The target is toxin Doc from Novipirellula.

Target sequence: MIDGILLLAVDDILESHAFQIRAYGGDDGLRDAGLLESAIAQPQASFGGDFLHVFPFEMAAAYLFHLVMNHPFVDGNKRVGLEAALIFLEINEVAIEATDEELVQLVLDTTSSKVTKQDIANFFESHHVSTD

Starting binder: MRTREERRRIKVMYFISRRMYFSARRELRRLLFDGSDLETIEEQARAYLEAAALMRFWRELLEEER

In silico complex, binder last:
């Protein structure tokens, strides 16, 4: 946790991945632990004391983007990347509302390089629902 | 009294388990609707019940912070 922001740790992602494999099948292998660590470090990356990703939507986008693109697991990278972004938002009390179809398309567009990390952040922000 | 890190982890586990629960429930409902074989339904029912128990455990821990 940094400056009141709740962040995901490696063990959180491993637990999410274990669930995804149990529920949907596939190889439970971790292909490269360094790629996993690199991916989850991106949301909190900073330079000169400033975060490179704006809380909360750019940070959420970084989870999805870097987990999917770094491909640290044998299977389940897309589901884990999406779940990580959504869990990050939920634990920081940021609610979004999107259909399953919209979320699947977002992930497919990410893997095919049709959307940028900023496009992902804009997607989450445009689906943000006020809790007031 | 729990630390800030423990509270963070409990929140994470609650939301992970909640997603597990709804996923397992949705799949069980689909199998029942499709008239799947008994062995497949029983396996998914076990997964559903395990997910439900896990979500309840973390939810109770989360509410104890109050």
């Amino acid at each position: 946790m940094i400056d009141g922001i709740l962040l995901l740790a490696v063990d959180d992602i491993l637990e999410s991945h274990a669930f995804q494999i149990r529920a949907y099948g596939g190889d439970d292998g971790l292909r490269d632990a360094g790629l996993l660590e690199s991916a989850i470090a991106q949301p909190q990356a900073s330079f000169g004391g400033d975060f490179l990703h704006v809380f909360p939507f750019e940070m959420a986008a970084a989870y999805l983007f870097h987990l999917v693109m770094n491909h640290p697991f044998v299977d389940g990278n897309k589901r884990v990347g999406l779940e990580a972004a959504l869990i990050f938002l939920e634990i920081n009390e940021v609610a979004i509302e999107a259909t399953d179809e919209e979320l699947v398309q977002l992930v497919l567009d990410t893997t095919s390089s049709k959307v940028t990390k900023q496009d992902i952040a804009n997607f989450f922000e445009s689906h943000h629902v006020s809790t007031d | 009294m729990r630390t800030r890190e423990e509270r963070r982890r409990i929140k994470v586990m609650y939301f992970i388990s909640r997603r597990m629960y709804f996923s397992a429930r949705r799949e069980l409902r689909r199998l029942l609707f499709d008239g799947s074989d008994l062995e497949t339904i029983e396996e998914q029912a076990r997964a559903y019940l395990e997910a439900a128990a896990l979500m309840r455990f973390w939810r109770e821990l989360l509410e104890e912070e109050r």

All structures and outcomes here come from a structural model, so they are plausible but untested predictions.

## Step 1: R9K, F15Y

In the starting binder, our first working design, R9 forms a salt bridge with Doc's D12, and F15 rests against Doc's E90 and I91. Is the R9K, F15Y variant predicted to bind at least as well?

Yes, it matches the working design, which stays unchanged. K9 pairs with Doc's D11 and D12, and Y15 adds Doc's I87. Keeping the charge and the ring probably preserves what matters.

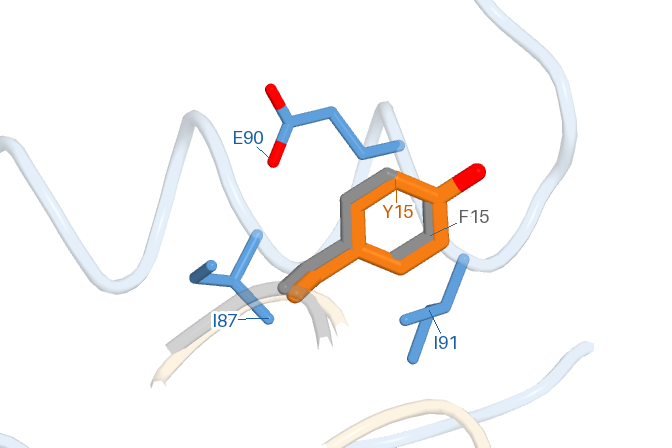
F15Y beside Doc's I87, E90 and I91, with the old side chain gray, the new one orange and target residues blue. These views use one predicted model apiece and draw its polar contacts as dashes; the text counts only contacts that most of the models share.

## Step 2: I16V, E50Y

Binder I16 touches Doc's S16 and I87, while binder E50 pairs with Doc's R22. Does the I16V, E50Y variant gain or lose predicted affinity?

It loses predicted affinity. V16 keeps both partners, and Y50 lies against R22 without a salt bridge. Reduced bulk or the lost charge pair could be responsible.

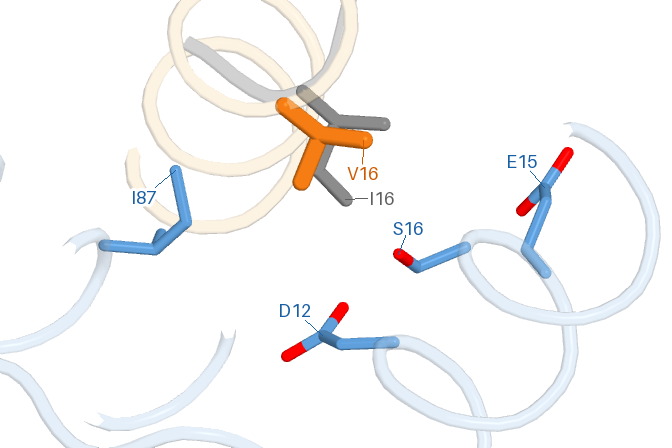
I16V with Doc's D12, E15, S16 and I87.

## Step 3: R9K, I16F, M20S

Binder R9 pairs with Doc's D12, I16 meets Doc's S16 and I87, and M20 touches Doc's F19. With R9K, I16F and M20S, is modelled binding stronger or weaker?

Weaker. K9 reaches Doc's D11, D12 and E15, but S20 only grazes F19. F16 trades I87 for Doc's F19 and E83, suggesting that a rigid ring fits awkwardly here.

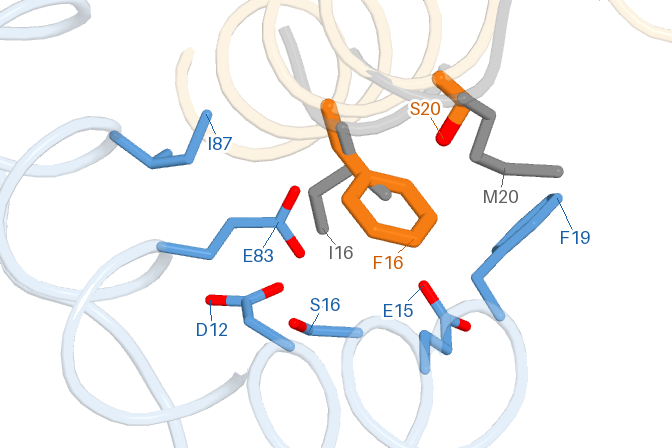
I16F and M20S near Doc's S16, F19, E83 and I87.

## Step 4: F15H, R19F

Binder F15 contacts Doc's E90 and I91. Binder R19 lies along Doc's E83, L86 and I87 and pairs with E90. Is the F15H, R19F variant expected to bind less well than the working design?

Yes, it is expected to bind less well. H15 hydrogen-bonds to E90 but leaves I91, and F19 keeps the packing without the salt bridge. Either loss may matter.

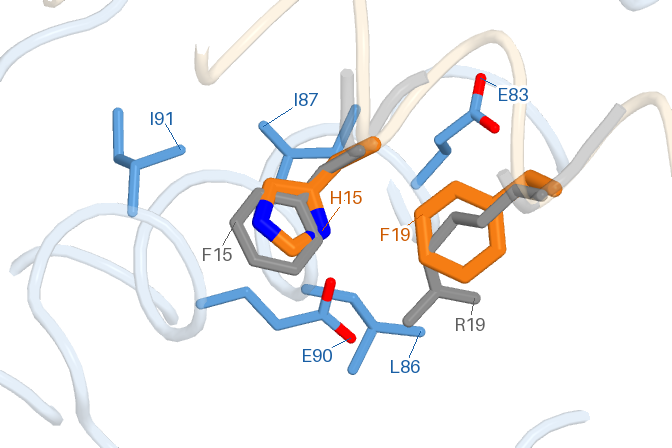
F15H and R19F with Doc's E83, L86, I87, E90 and I91.

## Step 5: V12K, F15I

Binder V12 sits against Doc's D12 and I91, and F15 shares I91. Do the predictions make the V12K, F15I variant a stronger binder or a weaker one?

A far weaker one, which the model cannot place reliably. Crowding a charge against I91 or removing the ring may disrupt this nonpolar contact.

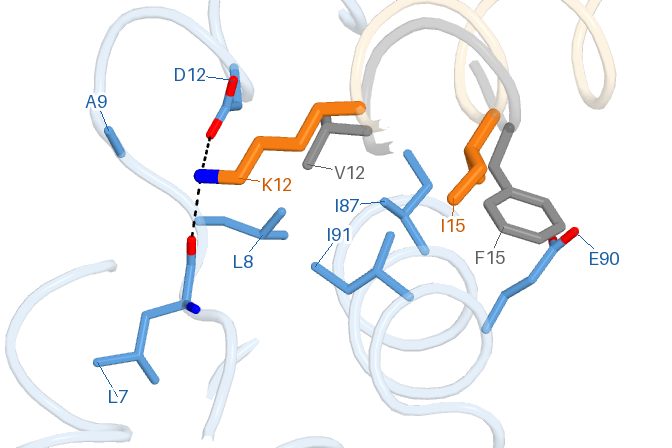
V12K and F15I near Doc's D12, I87, E90 and I91.

## Step 6: R9K, M20S, A24F

Binder R9 pairs with Doc's D12, M20 touches Doc's F19, and A24 has no lasting contact. Is the R9K, M20S, A24F variant predicted to at least equal the working design?

Yes, it surpasses it and becomes the working design. K9 and S20 keep their predecessors' partners, F24 covers Doc's F19, R22 and A23, and binder R26 gains a hydrogen bond to Doc's Y24. The broader interface may help, though no single replacement can be credited.

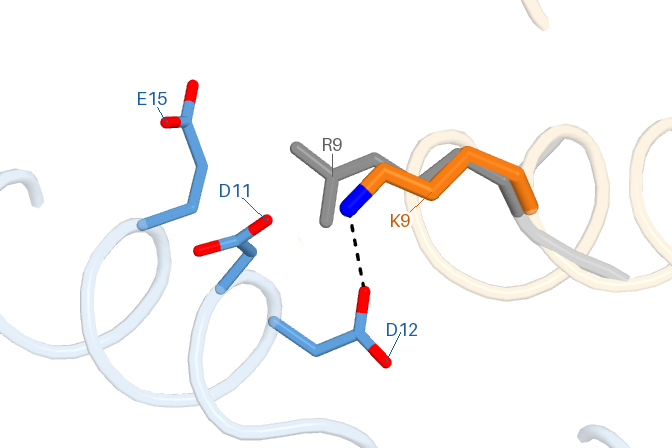
R9K with Doc's D11, D12 and E15.

## Step 7: R4V, K9H, F15K

Binder R4 touches Doc's M1, K9 pairs with Doc's D12, and F15 now contacts Doc's I87, E90 and I91. Do R4V, K9H and F15K raise or lower predicted affinity?

They lower it sharply. V4 loses its contact, H9 only brushes D12, and both K15 and binder K11 stop packing against I91. Uncovering that hydrophobic residue probably compounds the lost salt bridge.

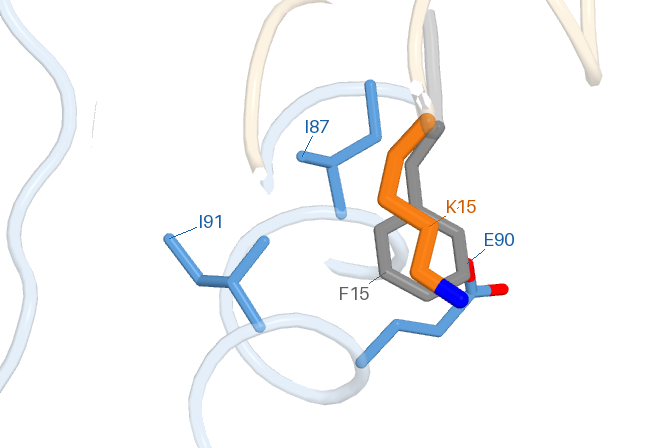
F15K with Doc's I87, E90 and I91.

## Step 8: F24M, E27S

Binder F24 covers Doc's F19, R22 and A23, and E27 touches Doc's Y24. Is modelled binding stronger or weaker with F24M and E27S?

Neither; it is about equal, and the working design stands. M24 keeps only A23, and S27 has no regular partner, so the lost contacts seem dispensable.

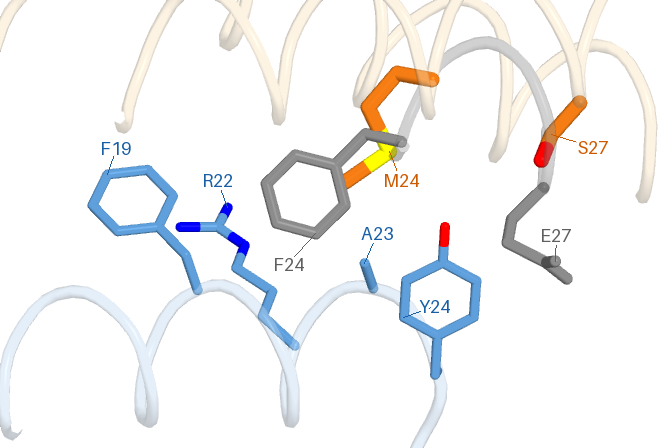
F24M and E27S with Doc's F19, R22, A23 and Y24.

## Step 9: R4K, R8N, F24R

Binder R4 touches Doc's M1, and F24 covers Doc's F19, R22 and A23. Binder R8 lies against Doc's L6, hydrogen-bonds to the L7 backbone and pairs with D12. Should we expect poorer binding from R4K, R8N and F24R?

Yes, far poorer binding is expected. K4 keeps M1, but N8 retains only L6, and R24 brings a positive charge near Doc's R22. Lost polar anchoring and repulsion may both contribute.

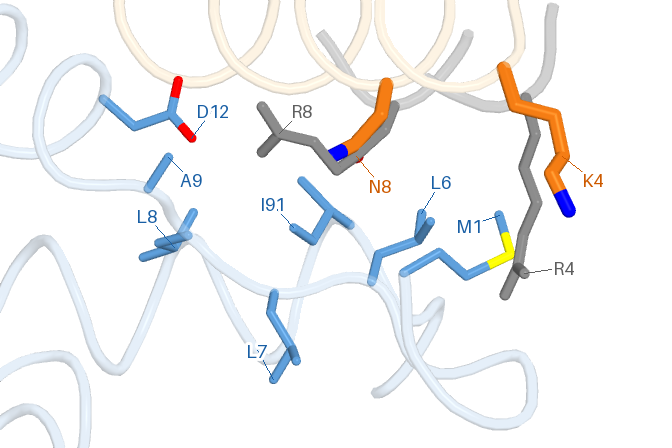
R4K and R8N near Doc's M1, L6, L7 and D12.

## Step 10: F24N, R26K, E50Q

Binder F24 covers Doc's F19, R22 and A23, R26 hydrogen-bonds to Doc's Y24, and E50 pairs with R22. Is the F24N, R26K, E50Q variant a stronger or weaker predicted binder?

Neither; it is equivalent and is not adopted. N24 and Q50 disengage, while K26 forms a salt bridge with Doc's D100, which may compensate.

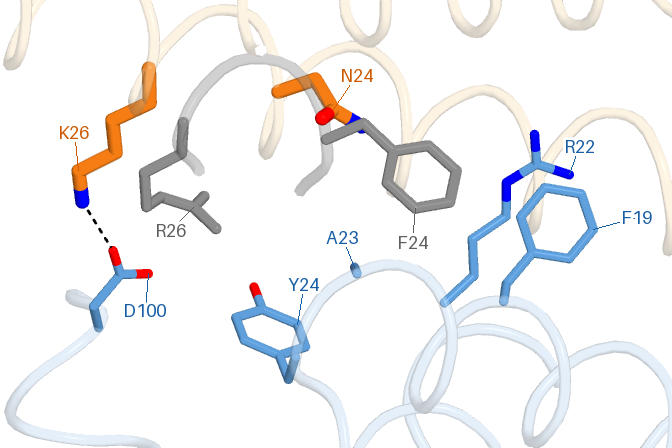
F24N and R26K with Doc's F19, R22, A23, Y24 and D100.

## Step 11: K9L, I16D

Binder K9 pairs with Doc's D12, and I16 nestles among Doc's S16, F19 and I87. Does the K9L, I16D variant keep up with the working design in the model?

No, it falls far short, with no dependable bound structure. Removing a positive charge and adding a negative one probably suits this acidic face poorly, and burying aspartate beside I87 would be costly.

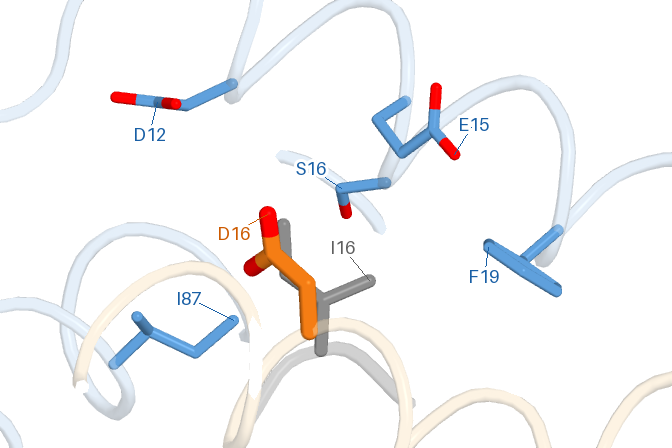
I16D, laid onto the working design's pose, near Doc's E15, S16, F19 and I87.

## Step 12: V12N, R26W

Binder V12 contacts Doc's L8, D12 and I91, and R26 hydrogen-bonds to Doc's Y24. Does the V12N, R26W variant gain or lose computed affinity?

It loses a great deal. N12 hydrogen-bonds to Doc's D12 and L7 backbone but abandons L8 and I91, and W26 merely skims Y24. The new hydrogen bonds apparently cannot repay these losses.

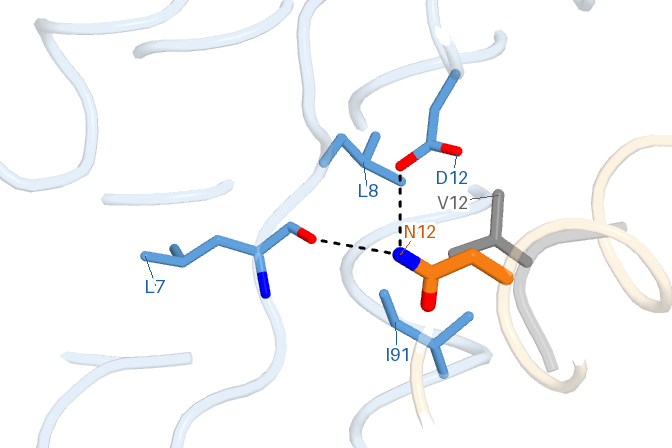
V12N with Doc's L7, L8, D12 and I91.

## Step 13: V12H, R26W, A47H

Binder V12 contacts Doc's L8, D12 and I91, R26 bonds to Doc's Y24, and A47, on the second helix, touches Doc's R22. With V12H, R26W and A47H, is predicted binding stronger or weaker?

Much weaker, and the model finds no convincing placement. Three different polar replacements of V12 have now accompanied large losses, suggesting a need for a compact nonpolar residue, although none is tested alone.

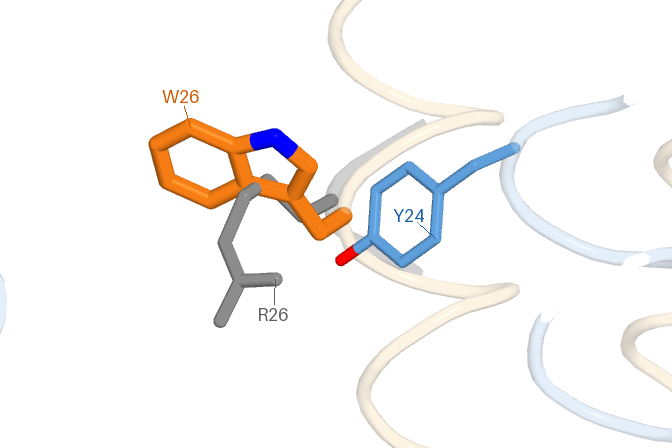
R26W, laid onto the working design's pose, beside Doc's Y24.

## Step 14: K11R, M13W

Binder K11 touches Doc's L6 and I91, hydrogen-bonds to the I91 backbone and pairs with E93. Binder M13 touches Doc's E15. Is the K11R, M13W variant predicted to bind less well than the working design?

Yes, its predicted binding is weaker. R11 loses L6 and E93. W13 adds contacts with Doc's D11 and D12, but binder K9 loses its salt bridge, perhaps crowded out by the large ring.

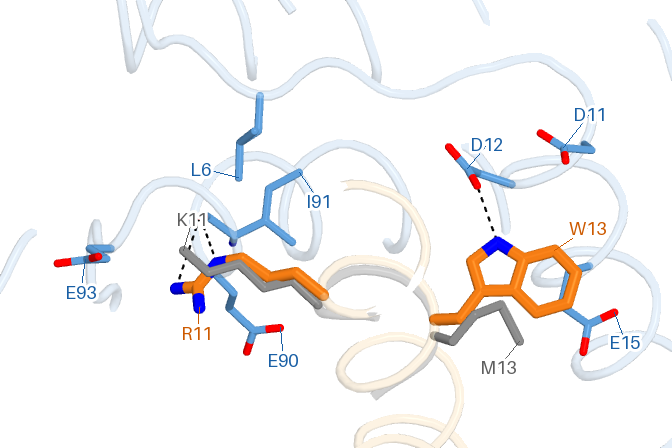
K11R and M13W near Doc's L6, D11, D12, E15, I91 and E93.

## Step 15: R7K, F24A

Binder R7 has no lasting contact, while F24 covers Doc's F19, R22 and A23. Does the model make the R7K, F24A variant a stronger binder or a weaker one?

Neither; it is equivalent, so the working design remains. Neither new residue engages Doc. Since this undoes A24F at no clear cost, that ring's contacts seem insufficient to explain step 6.

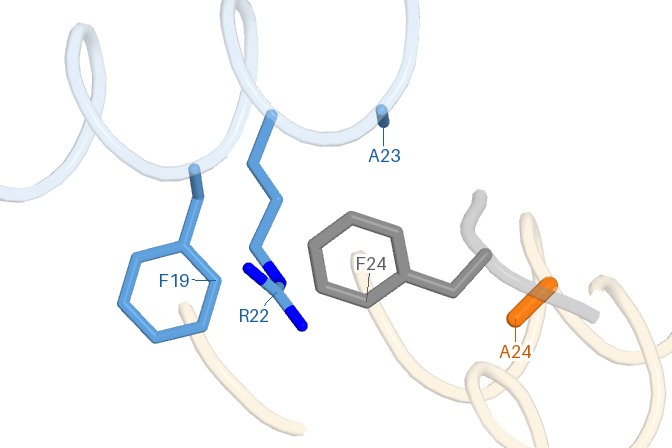
F24A with Doc's F19, R22 and A23.

## Step 16: E43H, A47M

On the binder's second helix, E43 has no regular partner and A47 touches Doc's R22. Is the E43H, A47M variant predicted to be at least as good as the working design?

Yes, it is better, and both replacements carry forward. H43 hydrogen-bonds to the R22 backbone, and M47 spreads over Doc's F19, R22 and A23. Together they probably give this helix a firmer hold.

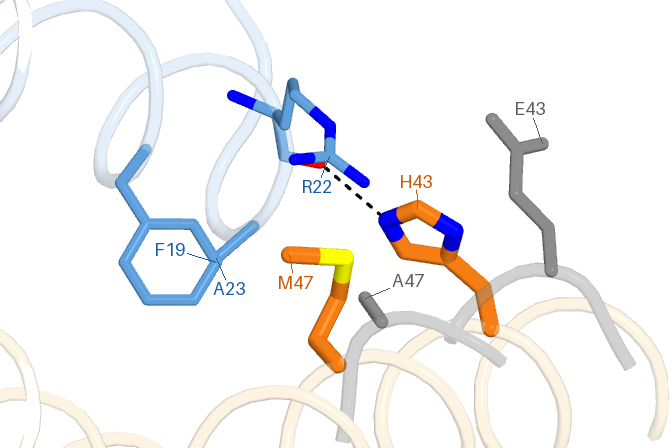
E43H and A47M with Doc's F19, R22 and A23.

## Step 17: R8N, Q44F

Binder R8 engages Doc's L6, L7 backbone and D12, while Q44 just brushes Doc's A23. Does predicted affinity rise or fall with R8N and Q44F?

It falls. F44 settles against Doc's A23 and Y24, but N8 again keeps only L6. This echo of step 9 suggests that arginine's reach and charge matter here.

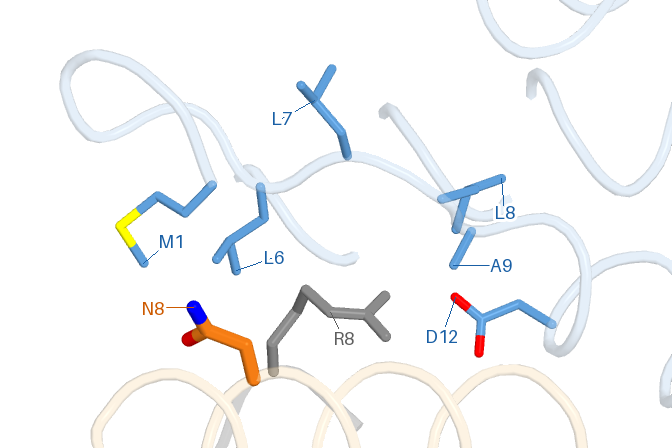
R8N near Doc's L6, L7 and D12.

## Step 18: I16M, S17H

Binder I16 touches Doc's S16 and I87, and S17 has no lasting contact. Is modelled binding stronger or weaker with I16M and S17H?

Stronger, and both replacements are kept. M16 retains its partners and adds Doc's E15, while H17 meets Doc's F19. Flexible methionine may fit where valine, phenylalanine and aspartate seemed not to, though H17 could supply the gain. Binder K11 loses its hydrogen bond and salt bridge, which therefore appear nonessential.

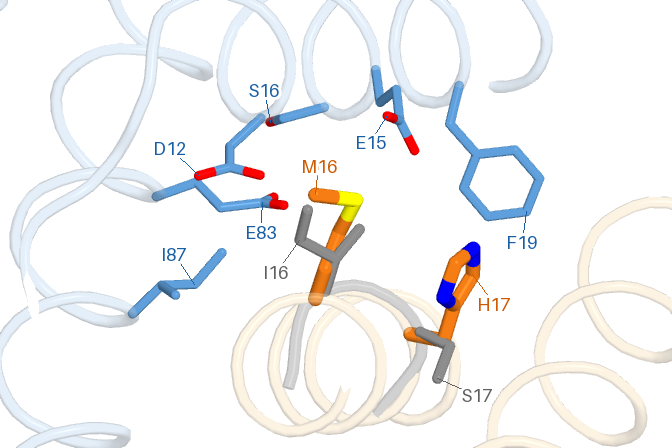
I16M and S17H near Doc's E15, S16, F19 and I87.

## What Doc wants from a binder

The best design carries R9K, I16M, S17H, M20S, A24F, E43H and A47M. Its interface is modelled with confidence, and it is predicted to bind far better than the starting binder.

Final binder: MRTREERRKIKVMYFMHRRSYFSFRRELRRLLFDGSDLETIEHQARMYLEAAALMRFWRELLEEER

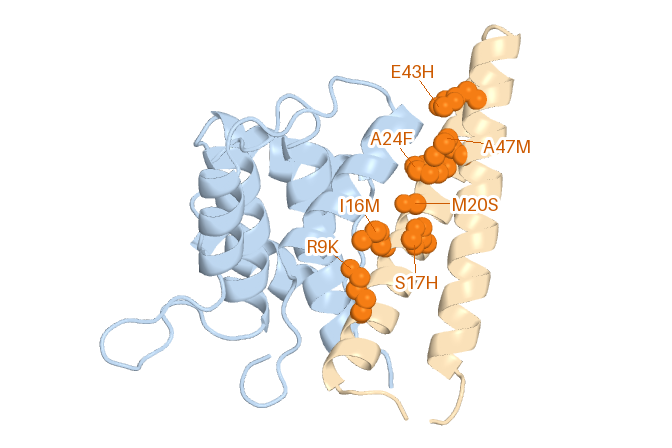
The final complex, with Doc pale blue, the binder pale orange and side chains that differ from the start as orange spheres.

Because replacements always come in groups, preferences at single positions are inferences. The predictions favor a nonpolar center over Doc's I87 and I91: compact valine at binder position 12, phenylalanine or tyrosine at 15, and methionine or isoleucine at 16. Around it they favor positive charges, with binder R8 and lysine or arginine at 9 facing Doc's D12, and binder R19 facing Doc's E90. They also favor covering Doc's F19, R22 and A23 with binder H17, H43 and M47.

Binder position 24 appears tolerant, apart from arginine near Doc's R22. The predictions also argue against polar residues at binder position 12, aspartate or phenylalanine at 16, asparagine at 8 and giving up the hydrophobic ring at 15.